# A nanobody against a DUF2007 protein

The target was a DUF2007 domain-containing protein from Bacteroidota.

Target sequence: MKKQDLVCVFKGDAFEAEVVKARLESEGILAMIMNHSMSAIFSTYTATTGPICVMVNQQDEQLAKQILEDK

Starting nanobody, numbered sequentially along the chain: QVQLVESGGGLVQPGGSLRLSCAASGFPISRYITGWYRQAPGKQRELVARFAADTPIEYADSVKGRFTISGDNAKNTVYLQMNSLKPEDTAVYYCNAQRLGPIGDPGSESYWGQGTQVTVSS

Here is the predicted structure of the unmutated complex.
Amino acid sequence: MKKQDLVCVFKGDAFEAEVVKARLESEGILAMIMNHSMSAIFSTYTATTGPICVMVNQQDEQLAKQILEDK
Amino acid sequence: QVQLVESGGGLVQPGGSLRLSCAASGFPISRYITGWYRQAPGKQRELVARFAADTPIEYADSVKGRFTISGDNAKNTVYLQMNSLKPEDTAVYYCNAQRLGPIGDPGSESYWGQGTQVTVSS
């Protein structure tokens, strides 16, 4: 849907992003990794080398942040 | 409270093996990203290996196939088995435990041990 409200709840490297995604999904939150360096895989384009975001639906933002703050 | 204590370092000949241990207290390692970093004189600290539950283990390219990281949750301890050691593996090895917080949260935590020296020399 064009009204997809995704928000970034975590930024880090690829390993960290996978850990966060796995943790959120274990709590029932759908998470997606947004890789700003995806174009480097195709060898013809380099957009950025910045951190990788873990995205969740906006409705889950508060719960996702709470889960990540929980020790 | 929170403490990481490394052990198992020493002097070894090229081709030899060592097993490092990192005993954690004050937190359960199963809830953290845990791993090993090393720092040789005059160099920046670099990742050797790290893992977390339900994710693939990450190794530095220079140690793949020679080093194995593992954990024992019952003993709250992380291990690094180092085989086929080379002089370039000489460094102080540090245990690390890291909890990842959400974007904008200053509550992220990272704990370091004091380090254990590994020396690989003829």
């Amino acid at each position: 849907m064009k009204k997809q409200d995704l928000v970034c709840v975590f930024k880090g490297d690829a390993f960290e992003a996978e850990v966060v995604k796995a943790r959120l999904e274990s709590e029932g939150i759908l998470a997606m990794i947004m890789n700003h360096s995806m174009s480097a895989i195709f060898s013809t384009y380099t957009a950025t080398t910045g951190p990788i975001c873990v995205m969740v639906n906006q409705q889950d933002e508060q719960l996702a942040k709470q889960i990540l703050e929980d020790k | 409270q929170v403490q990481l204590v490394e052990s198992g370092g020493g002097l070894v000949q090229p081709g030899g093996s060592l097993r490092l241990s990192c005993a954690a207290s004050g937190f359960p390692i199963s809830r953290y990203i845990t791993g090993w970093y090393r720092q040789a004189p005059g160099k920046q600290r670099e990742l050797v290996a790290r893992f977390a539950a339900d994710t693939p283990i990450e190794y530095a390219d220079s140690v793949k196939g020679r080093f194995t990281i593992s954990g024992d949750n019952a003993k709250n301890t992380v291990y690094l088995q180092m085989n086929s050691l080379k002089p370039e593996d000489t460094a102080v090895y540090y245990c690390n435990a890291q909890r990842l917080g959400p974007i904008g949260d200053p509550g992220s935590e990272s704990y370091w041990g004091q380090g254990t020296q590994v020396t690989v020399s003829s």

The structures here were computed rather than measured, so read every effect on binding as a prediction.

## The Phe15 face and the CDR3 loop

Round 1 made two changes to the nanobody, p.Pro56Ala/p.Gly101Val. Pro56 in CDR2 had grazed the target's Phe15, and Gly101 in CDR3 had grazed its Phe10 and Leu68. The variant's predicted binding was stronger than that of the starting design, and it became the parent sequence. Ala56 settled against Phe15, while Val101 only brushed Phe10. Removing the proline may have let CDR2 fit the aromatic ring more closely, though either change could have contributed.

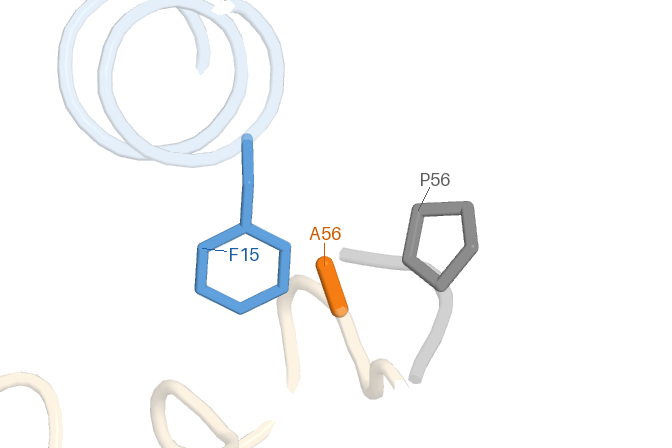
The p.Pro56Ala change beside the target's Phe15, with the old side chain gray, the new one orange and target residues blue. Here and below, any dashes link polar atoms that lie close in one sampled model; a bond that most other predictions lack is treated as absent in the text.

Round 2 tried p.Ile33Met/p.Pro102Ile/p.Pro106Val. Ile33 in CDR1 had rested on the target's Phe15, Glu16 and Val19, and Pro102 on its Lys65, Leu68 and Glu69; Pro106 had no regular partner. In silico, the changes lowered affinity sharply, and they were dropped. The variant could not be placed reliably on the target, leaving the cause uncertain. Losing two prolines may have loosened CDR3.

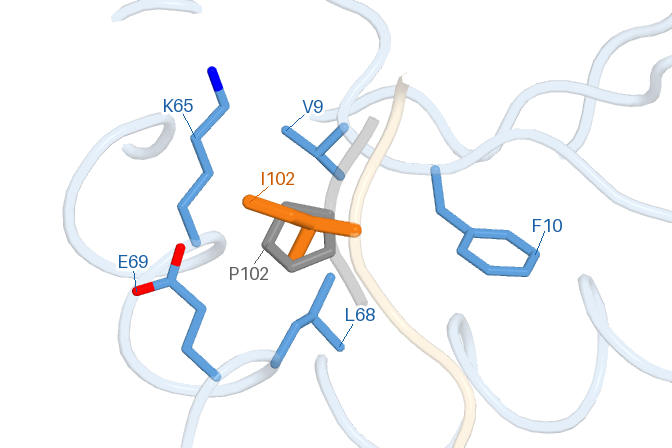
The p.Pro102Ile change near the target's Lys65, Leu68 and Glu69.

Round 3 was p.Arg31His/p.Gln98Lys/p.Pro102Glu. Arg31 had leaned on the target's Lys71 and hydrogen-bonded to its backbone, Gln98 had hydrogen-bonded to the target's Glu16, and Pro102 had lain along the helix carrying Leu68. According to the prediction, the variant bound worse than the parent sequence, which stayed in place. Lys98 formed a salt bridge with Glu16, but His31 lost the hydrogen bond and Glu102 kept only Lys65. The new charge pair apparently could not offset those losses.

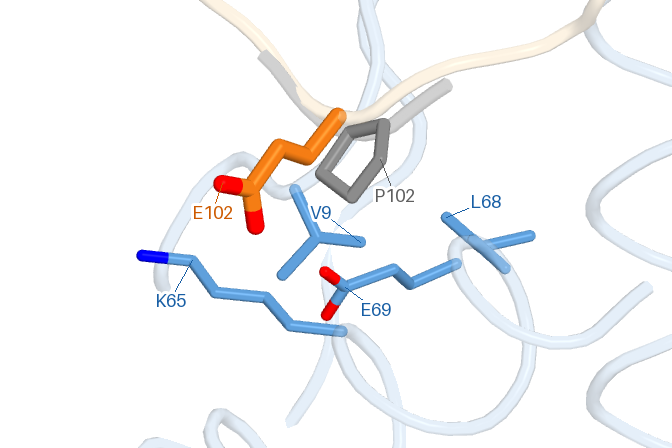
The p.Pro102Glu change with the target's Val9, Lys65, Leu68 and Glu69.

## CDR2, the acidic patch and the target's strand

Round 4 introduced p.Arg50Ile/p.Pro106Glu. Arg50 in CDR2 had formed a salt bridge with the target's Asp13 while lying against Phe15, and Pro106 had no lasting contact. From what the model said, the pair likely diminished binding greatly, and it was discarded. No dependable complex emerged. Isoleucine cannot pair with an aspartate, which makes position 50 the more obvious suspect.

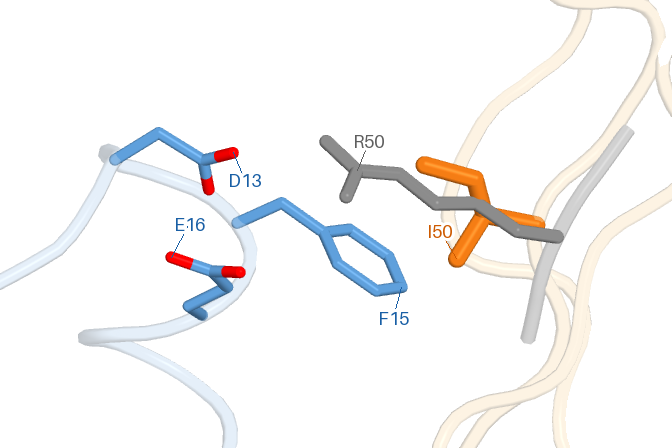
The p.Arg50Ile change, overlaid on the earlier design's pose, with the target's Asp13, Phe15 and Glu16.

Round 5 combined p.Arg31Thr/p.Ile33Pro/p.Ile57Pro. Arg31 had held the target's Lys71, Ile33 had covered its Phe15, Glu16 and Val19, and Ile57 had skimmed Phe15. With these changes, the target was predicted to be held about equally tightly, so the parent sequence was kept. Thr31 merely brushed the target's Arg23, Pro33 retained only Phe15, and Pro57 lost touch. Ala56's packing and Gln98's hydrogen bond disappeared too. The contacts do not explain why so many losses cost so little.

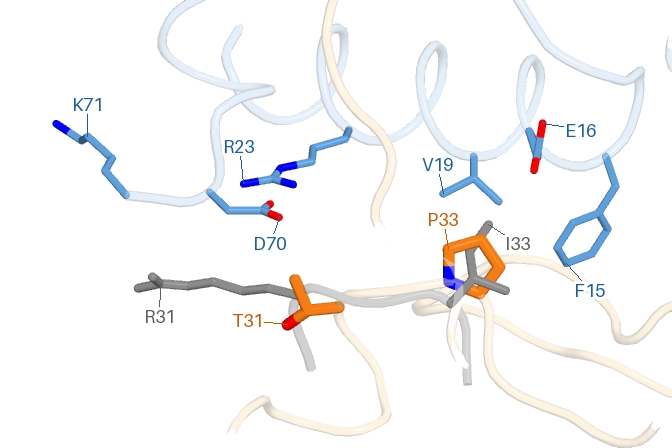
The p.Arg31Thr/p.Ile33Pro changes with the target's Phe15, Glu16, Val19, Arg23 and Lys71.

Round 6 tested p.Ile57Glu alone, replacing a residue at the fringe of the target's Phe15. The variant's expected binding was on par with the parent sequence, and it was not adopted. Glu57 touched the ring just as lightly, suggesting that this position was too peripheral for its charge to matter.

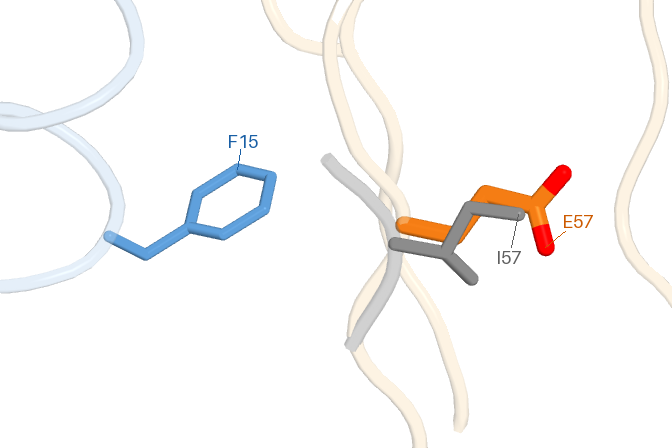
The p.Ile57Glu change beside the target's Phe15.

Round 7 brought p.Phe51Arg/p.Gln98Tyr/p.Ile103Val. Phe51 had grazed the target's Phe15, and Gln98 had hydrogen-bonded to its Glu16. Ile103 had lain against Cys8, Val9 and Lys11 in a target strand, with a backbone-to-backbone hydrogen bond to Val9. Modeled binding was stronger than that of the parent sequence, and all three changes were carried forward.

Tyr98 both hydrogen-bonded to Glu16 and pressed against it. Val103 kept the strand contacts and added the target's Phe10, while Arg51 remained marginal. Nearby, Arg50 gained a salt bridge to Glu16, although Ile33 lost Glu16 and Thr55 lost the target's Val19. Fuller engagement of the glutamate and a snugger fit on the strand were both plausible reasons.

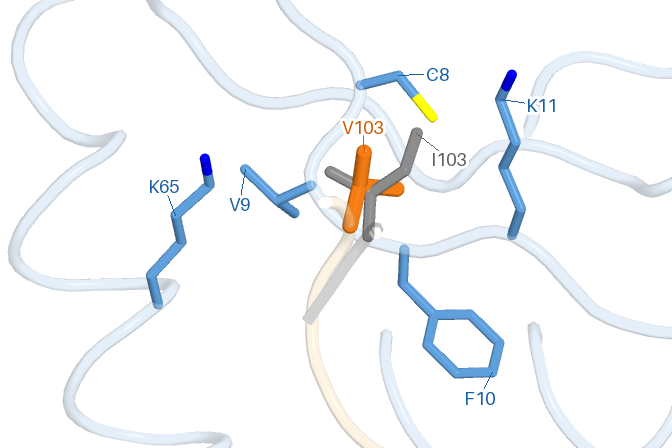
The p.Ile103Val change with the target's Cys8, Val9, Phe10, Lys11 and Lys65.

Round 8 tried p.Arg50Phe/p.Tyr98Arg. Arg50 now bridged the target's Asp13 and Glu16 while resting on Phe15, and Tyr98 also held Glu16. In silico, affinity fell steeply, and the pair was rejected. There was no trustworthy pose to inspect, but an arginine at position 98 apparently could not make up for the one removed from position 50.

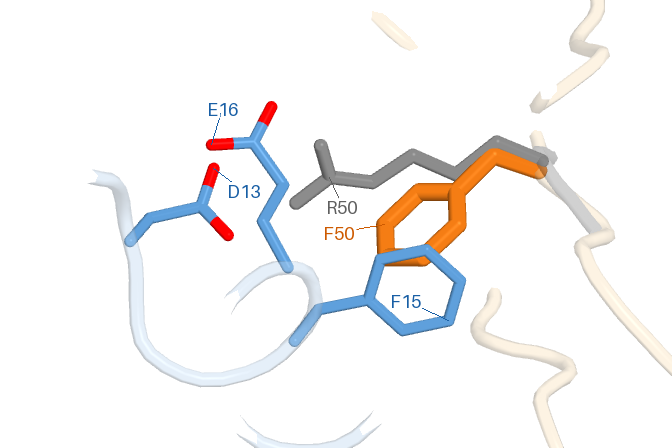
The p.Arg50Phe change, superposed on the earlier design's pose, near the target's Asp13, Phe15 and Glu16.

Round 9 paired p.Arg50Met/p.Pro102Lys, altering both the partner of the target's Asp13 and Glu16 and the residue lying on its Lys65, Leu68 and Glu69. The prediction had this variant binding far worse than the parent sequence, which was retained. Its placement was uncertain. Methionine offers much of arginine's reach without the charge, and lysine lacks proline's rigidity, so either site could have suffered.

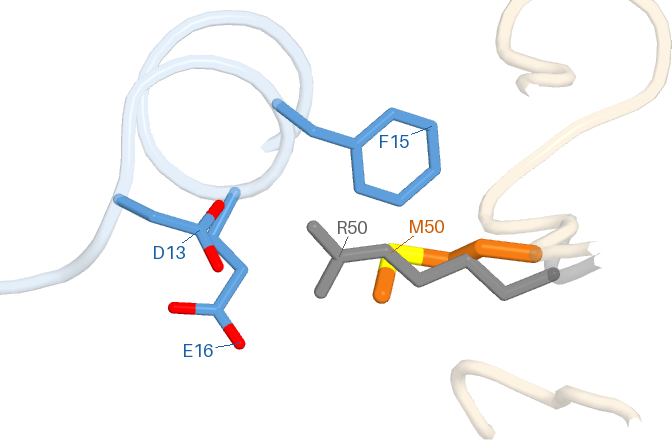
The p.Arg50Met change, set on the earlier design's pose, with the target's Asp13, Phe15 and Glu16.

Round 10 was p.Arg50Asn/p.Ala52Met. Arg50 had spanned the same acidic pair, and Ala52 had sat against the target's Val19. The model indicated that these changes likely weakened binding severely, and neither was kept. It found no convincing binding arrangement. Asparagine is short and neutral, a poor substitute in a salt bridge, and methionine may have crowded Val19.

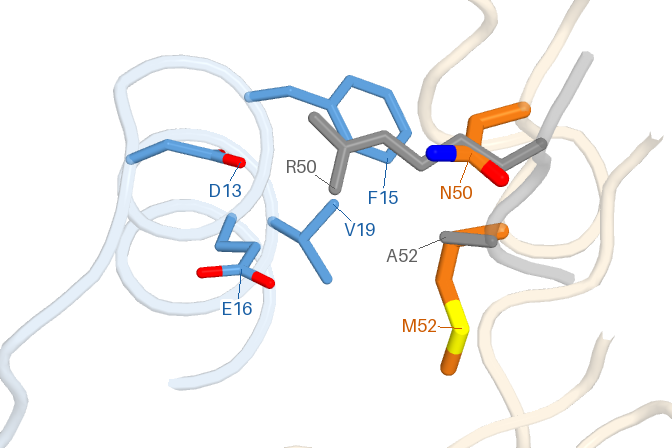
The p.Arg50Asn/p.Ala52Met changes with the target's Asp13, Phe15, Glu16 and Val19.

## The C-terminal end and the rim around Phe15

Round 11 made p.Arg31Thr/p.Arg51Phe/p.Ala56Pro, the latter two restoring starting residues. Arg31 had rested on the target's Lys71, Arg51 had skimmed its Phe15, and Ala56 had sat against that ring. Had these been adopted, the target would have been held more weakly by the model's estimate, so the parent sequence stood. Thr31 only grazed the target's Arg23, and Phe51 and Pro56 only grazed Phe15, though Thr55 regained Val19. Since p.Arg31Thr had been part of a neutral combination in round 5, the reversions seemed the likelier cause.

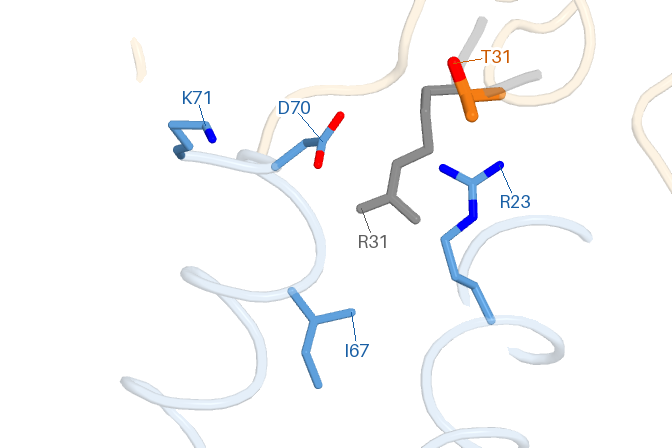
The p.Arg31Thr change near the target's Arg23, Asp70 and Lys71.

Round 12 introduced p.Ile33Val/p.Pro102Ile/p.Asp105Pro. Ile33 had pressed on the target's Phe15, Pro102 had lain on its Lys65, Leu68 and Glu69, and Asp105 had sat near the like-charged Glu69. The variant was expected to bind much more weakly than the parent sequence and was set aside. Val33 scarcely reached Phe15, Ile102 kept only Leu68, and Pro105 had no stable contact. Any relief from charge repulsion was probably outweighed by poorer packing or a reshaped CDR3.

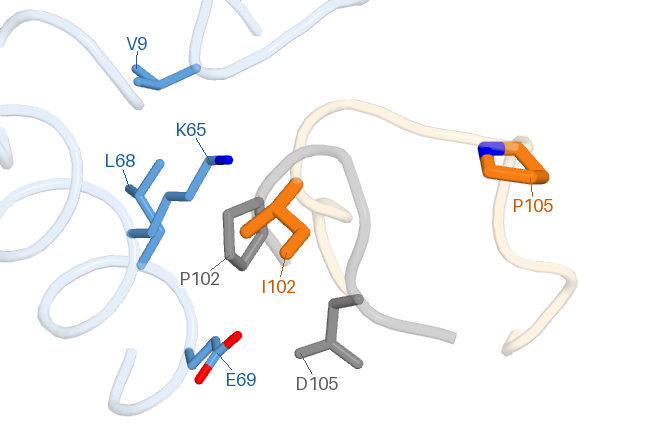
The p.Pro102Ile/p.Asp105Pro changes with the target's Val9, Lys65, Leu68 and Glu69.

Round 13 tried p.Pro28Lys/p.Asp54Ser/p.Glu58Gln. Of the three old residues, only Glu58 had a regular contact, against the target's Phe15. Predicted binding was on par with the parent sequence, and the changes were left behind. Gln58 lay against the same ring, while Lys28 and Ser54 stayed clear. Position 58 seemed to contribute through shape more than charge.

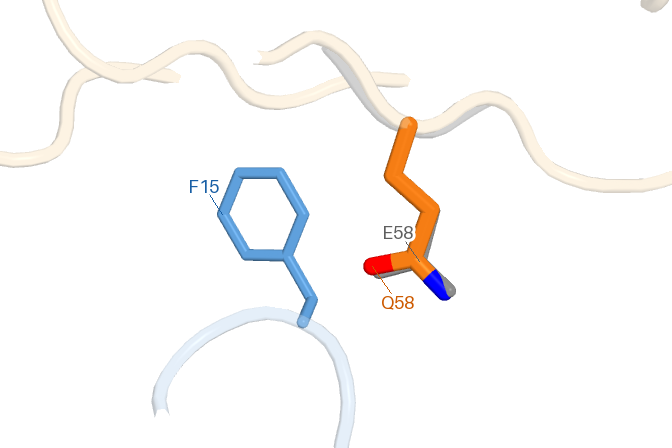
The p.Glu58Gln change next to the target's Phe15.

Round 14 was p.Arg31Asp/p.Arg50Tyr, replacing the arginine on the target's Lys71 and the one engaging its Asp13, Glu16 and Phe15. In silico, this greatly reduced affinity, and the parent sequence was retained. The complex could not be modeled with confidence. Tyrosine offers a ring and a hydrogen bond but no positive charge, a lack shared by every replacement tried at position 50.

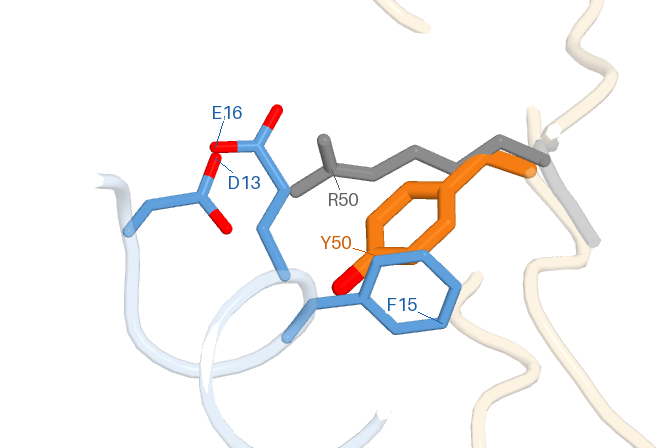
The p.Arg50Tyr change, overlaid on the earlier design's pose, beside the target's Asp13, Phe15 and Glu16.

Round 15 combined p.Pro28Lys/p.Ile57Arg. Pro28 had stayed clear of the target, and Ile57 had brushed its Phe15. According to the prediction, the variant bound much like the parent sequence, and it was not taken up. Lys28 found no partner and Arg57 remained marginal, although Ile33 regained the target's Val19. Together with round 6, this suggested that position 57 tolerated either charge.

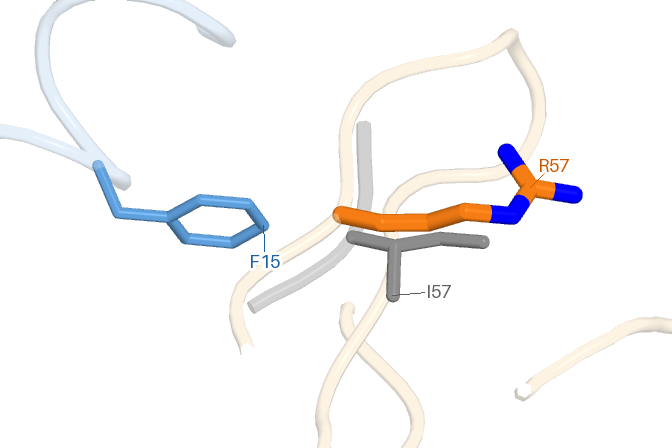
The p.Ile57Arg change beside the target's Phe15.

## The helix around Val19 and Arg23

Round 16 made p.Ala52Gly/p.Leu100Phe. Ala52 had touched the target's Val19, and Leu100 had nestled among its Phe10, Glu16, Val19 and Val20. From what the model said, binding likely dropped a long way, and the pair was discarded. No reliable pose was found. Phenylalanine may have been too bulky for the leucine's largely hydrophobic niche, while glycine removed the methyl group facing Val19.

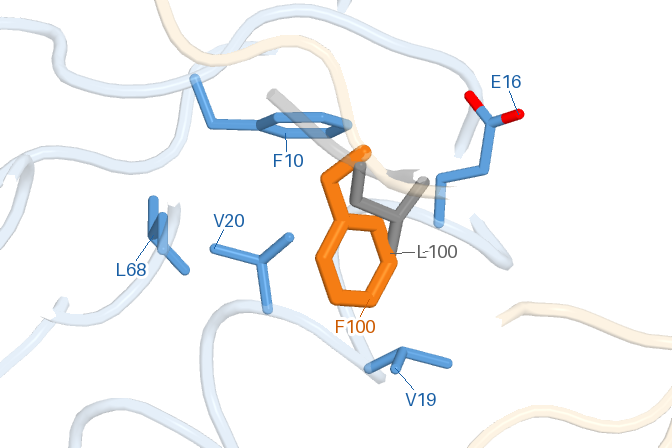
The p.Leu100Phe change among the target's Phe10, Glu16, Val19, Val20 and Leu68.

Round 17 tested p.Tyr32Trp alone, at a CDR1 position with no consistent target contact. With this change, the target was predicted to be held more tightly, and the variant became the parent sequence. Trp32 only brushed the target's Arg23, but neighboring Arg31 gained a hydrogen bond from its backbone to that residue. The larger ring may have helped indirectly by positioning CDR1.

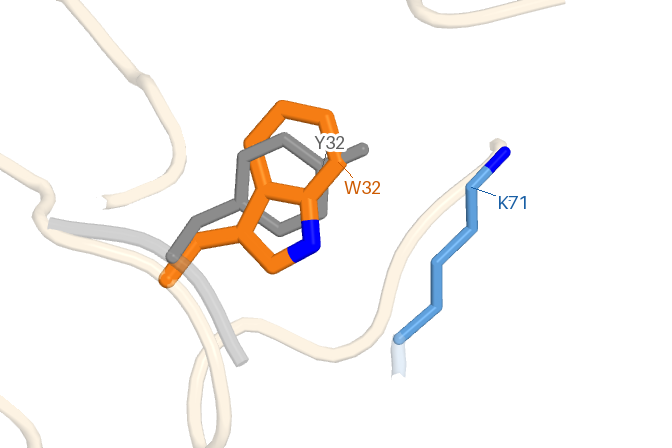
The p.Tyr32Trp change shown with the target's Lys71.

Round 18 brought p.Thr55Val/p.Ile57Glu/p.Gly107Asp. Thr55 had grazed the target's Ala22, Ile57 had grazed its Phe15, and Gly107 had no regular partner. The variant was expected to bind more strongly than the parent sequence, and all three changes were kept. Val55 settled on the target's Val19, Glu57 remained peripheral, and Asp107 stayed clear. In CDR3, Asp105 came to rest against the target's Glu69, while Arg99 lost its hydrogen bond to that residue's backbone. Exchanging threonine's hydroxyl for a methyl beside Val19 was a plausible source of the gain, though it was never tested alone.

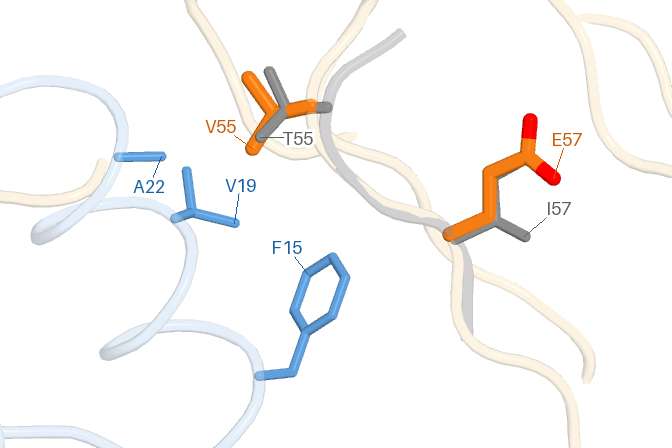
The p.Thr55Val/p.Ile57Glu changes with the target's Phe15, Val19 and Ala22.

## The whole interface

The round 18 variant was the best design overall. It was predicted to bind far better than the starting nanobody, with a moderately confident modeled interface.

Final sequence: QVQLVESGGGLVQPGGSLRLSCAASGFPISRWITGWYRQAPGKQRELVARRAADVAEEYADSVKGRFTISGDNAKNTVYLQMNSLKPEDTAVYYCNAYRLVPVGDPDSESYWGQGTQVTVSS

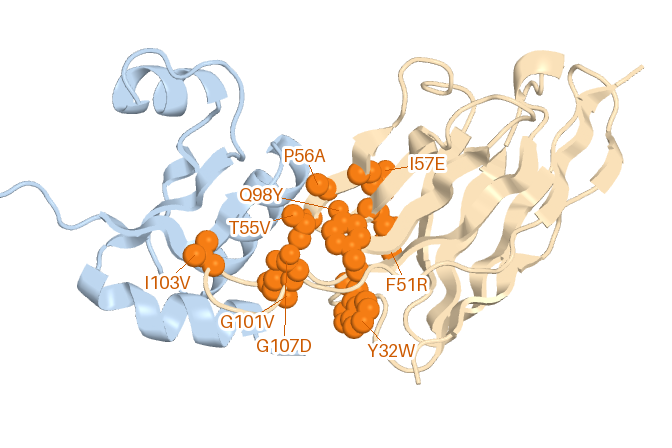
The final complex, with the target pale blue, the nanobody pale orange and side chains that differ from the start as orange spheres.

The predictions favored keeping the nanobody's Arg50, whose charge met the target's Asp13 and Glu16 while its side chain lay on Phe15. Every variant lacking it fared far worse, although each also carried another change. Tyr98 complemented it by both bonding to and covering Glu16.

Around that polar patch, the models favored close-fitting nonpolar side chains on the nanobody: Ile33 and Ala56 on the target's Phe15, Ala52 and Val55 on its Val19, and Leu100 among its Phe10, Val19 and Val20. Compact, rigid Pro102 suited the target helix at Leu68, and Val103 suited backbone pairing with the strand at Val9. In CDR1, tryptophan was preferred at position 32, the only gain traced to a single change. The nanobody's positions 28, 54, 57 and 58 appeared tolerant of changes in charge.

On these predictions, a designer should avoid removing the charge at position 50 or replacing Pro102, and be wary of resizing Ala52 or Leu100, bearing in mind that all of these were tested only in combinations.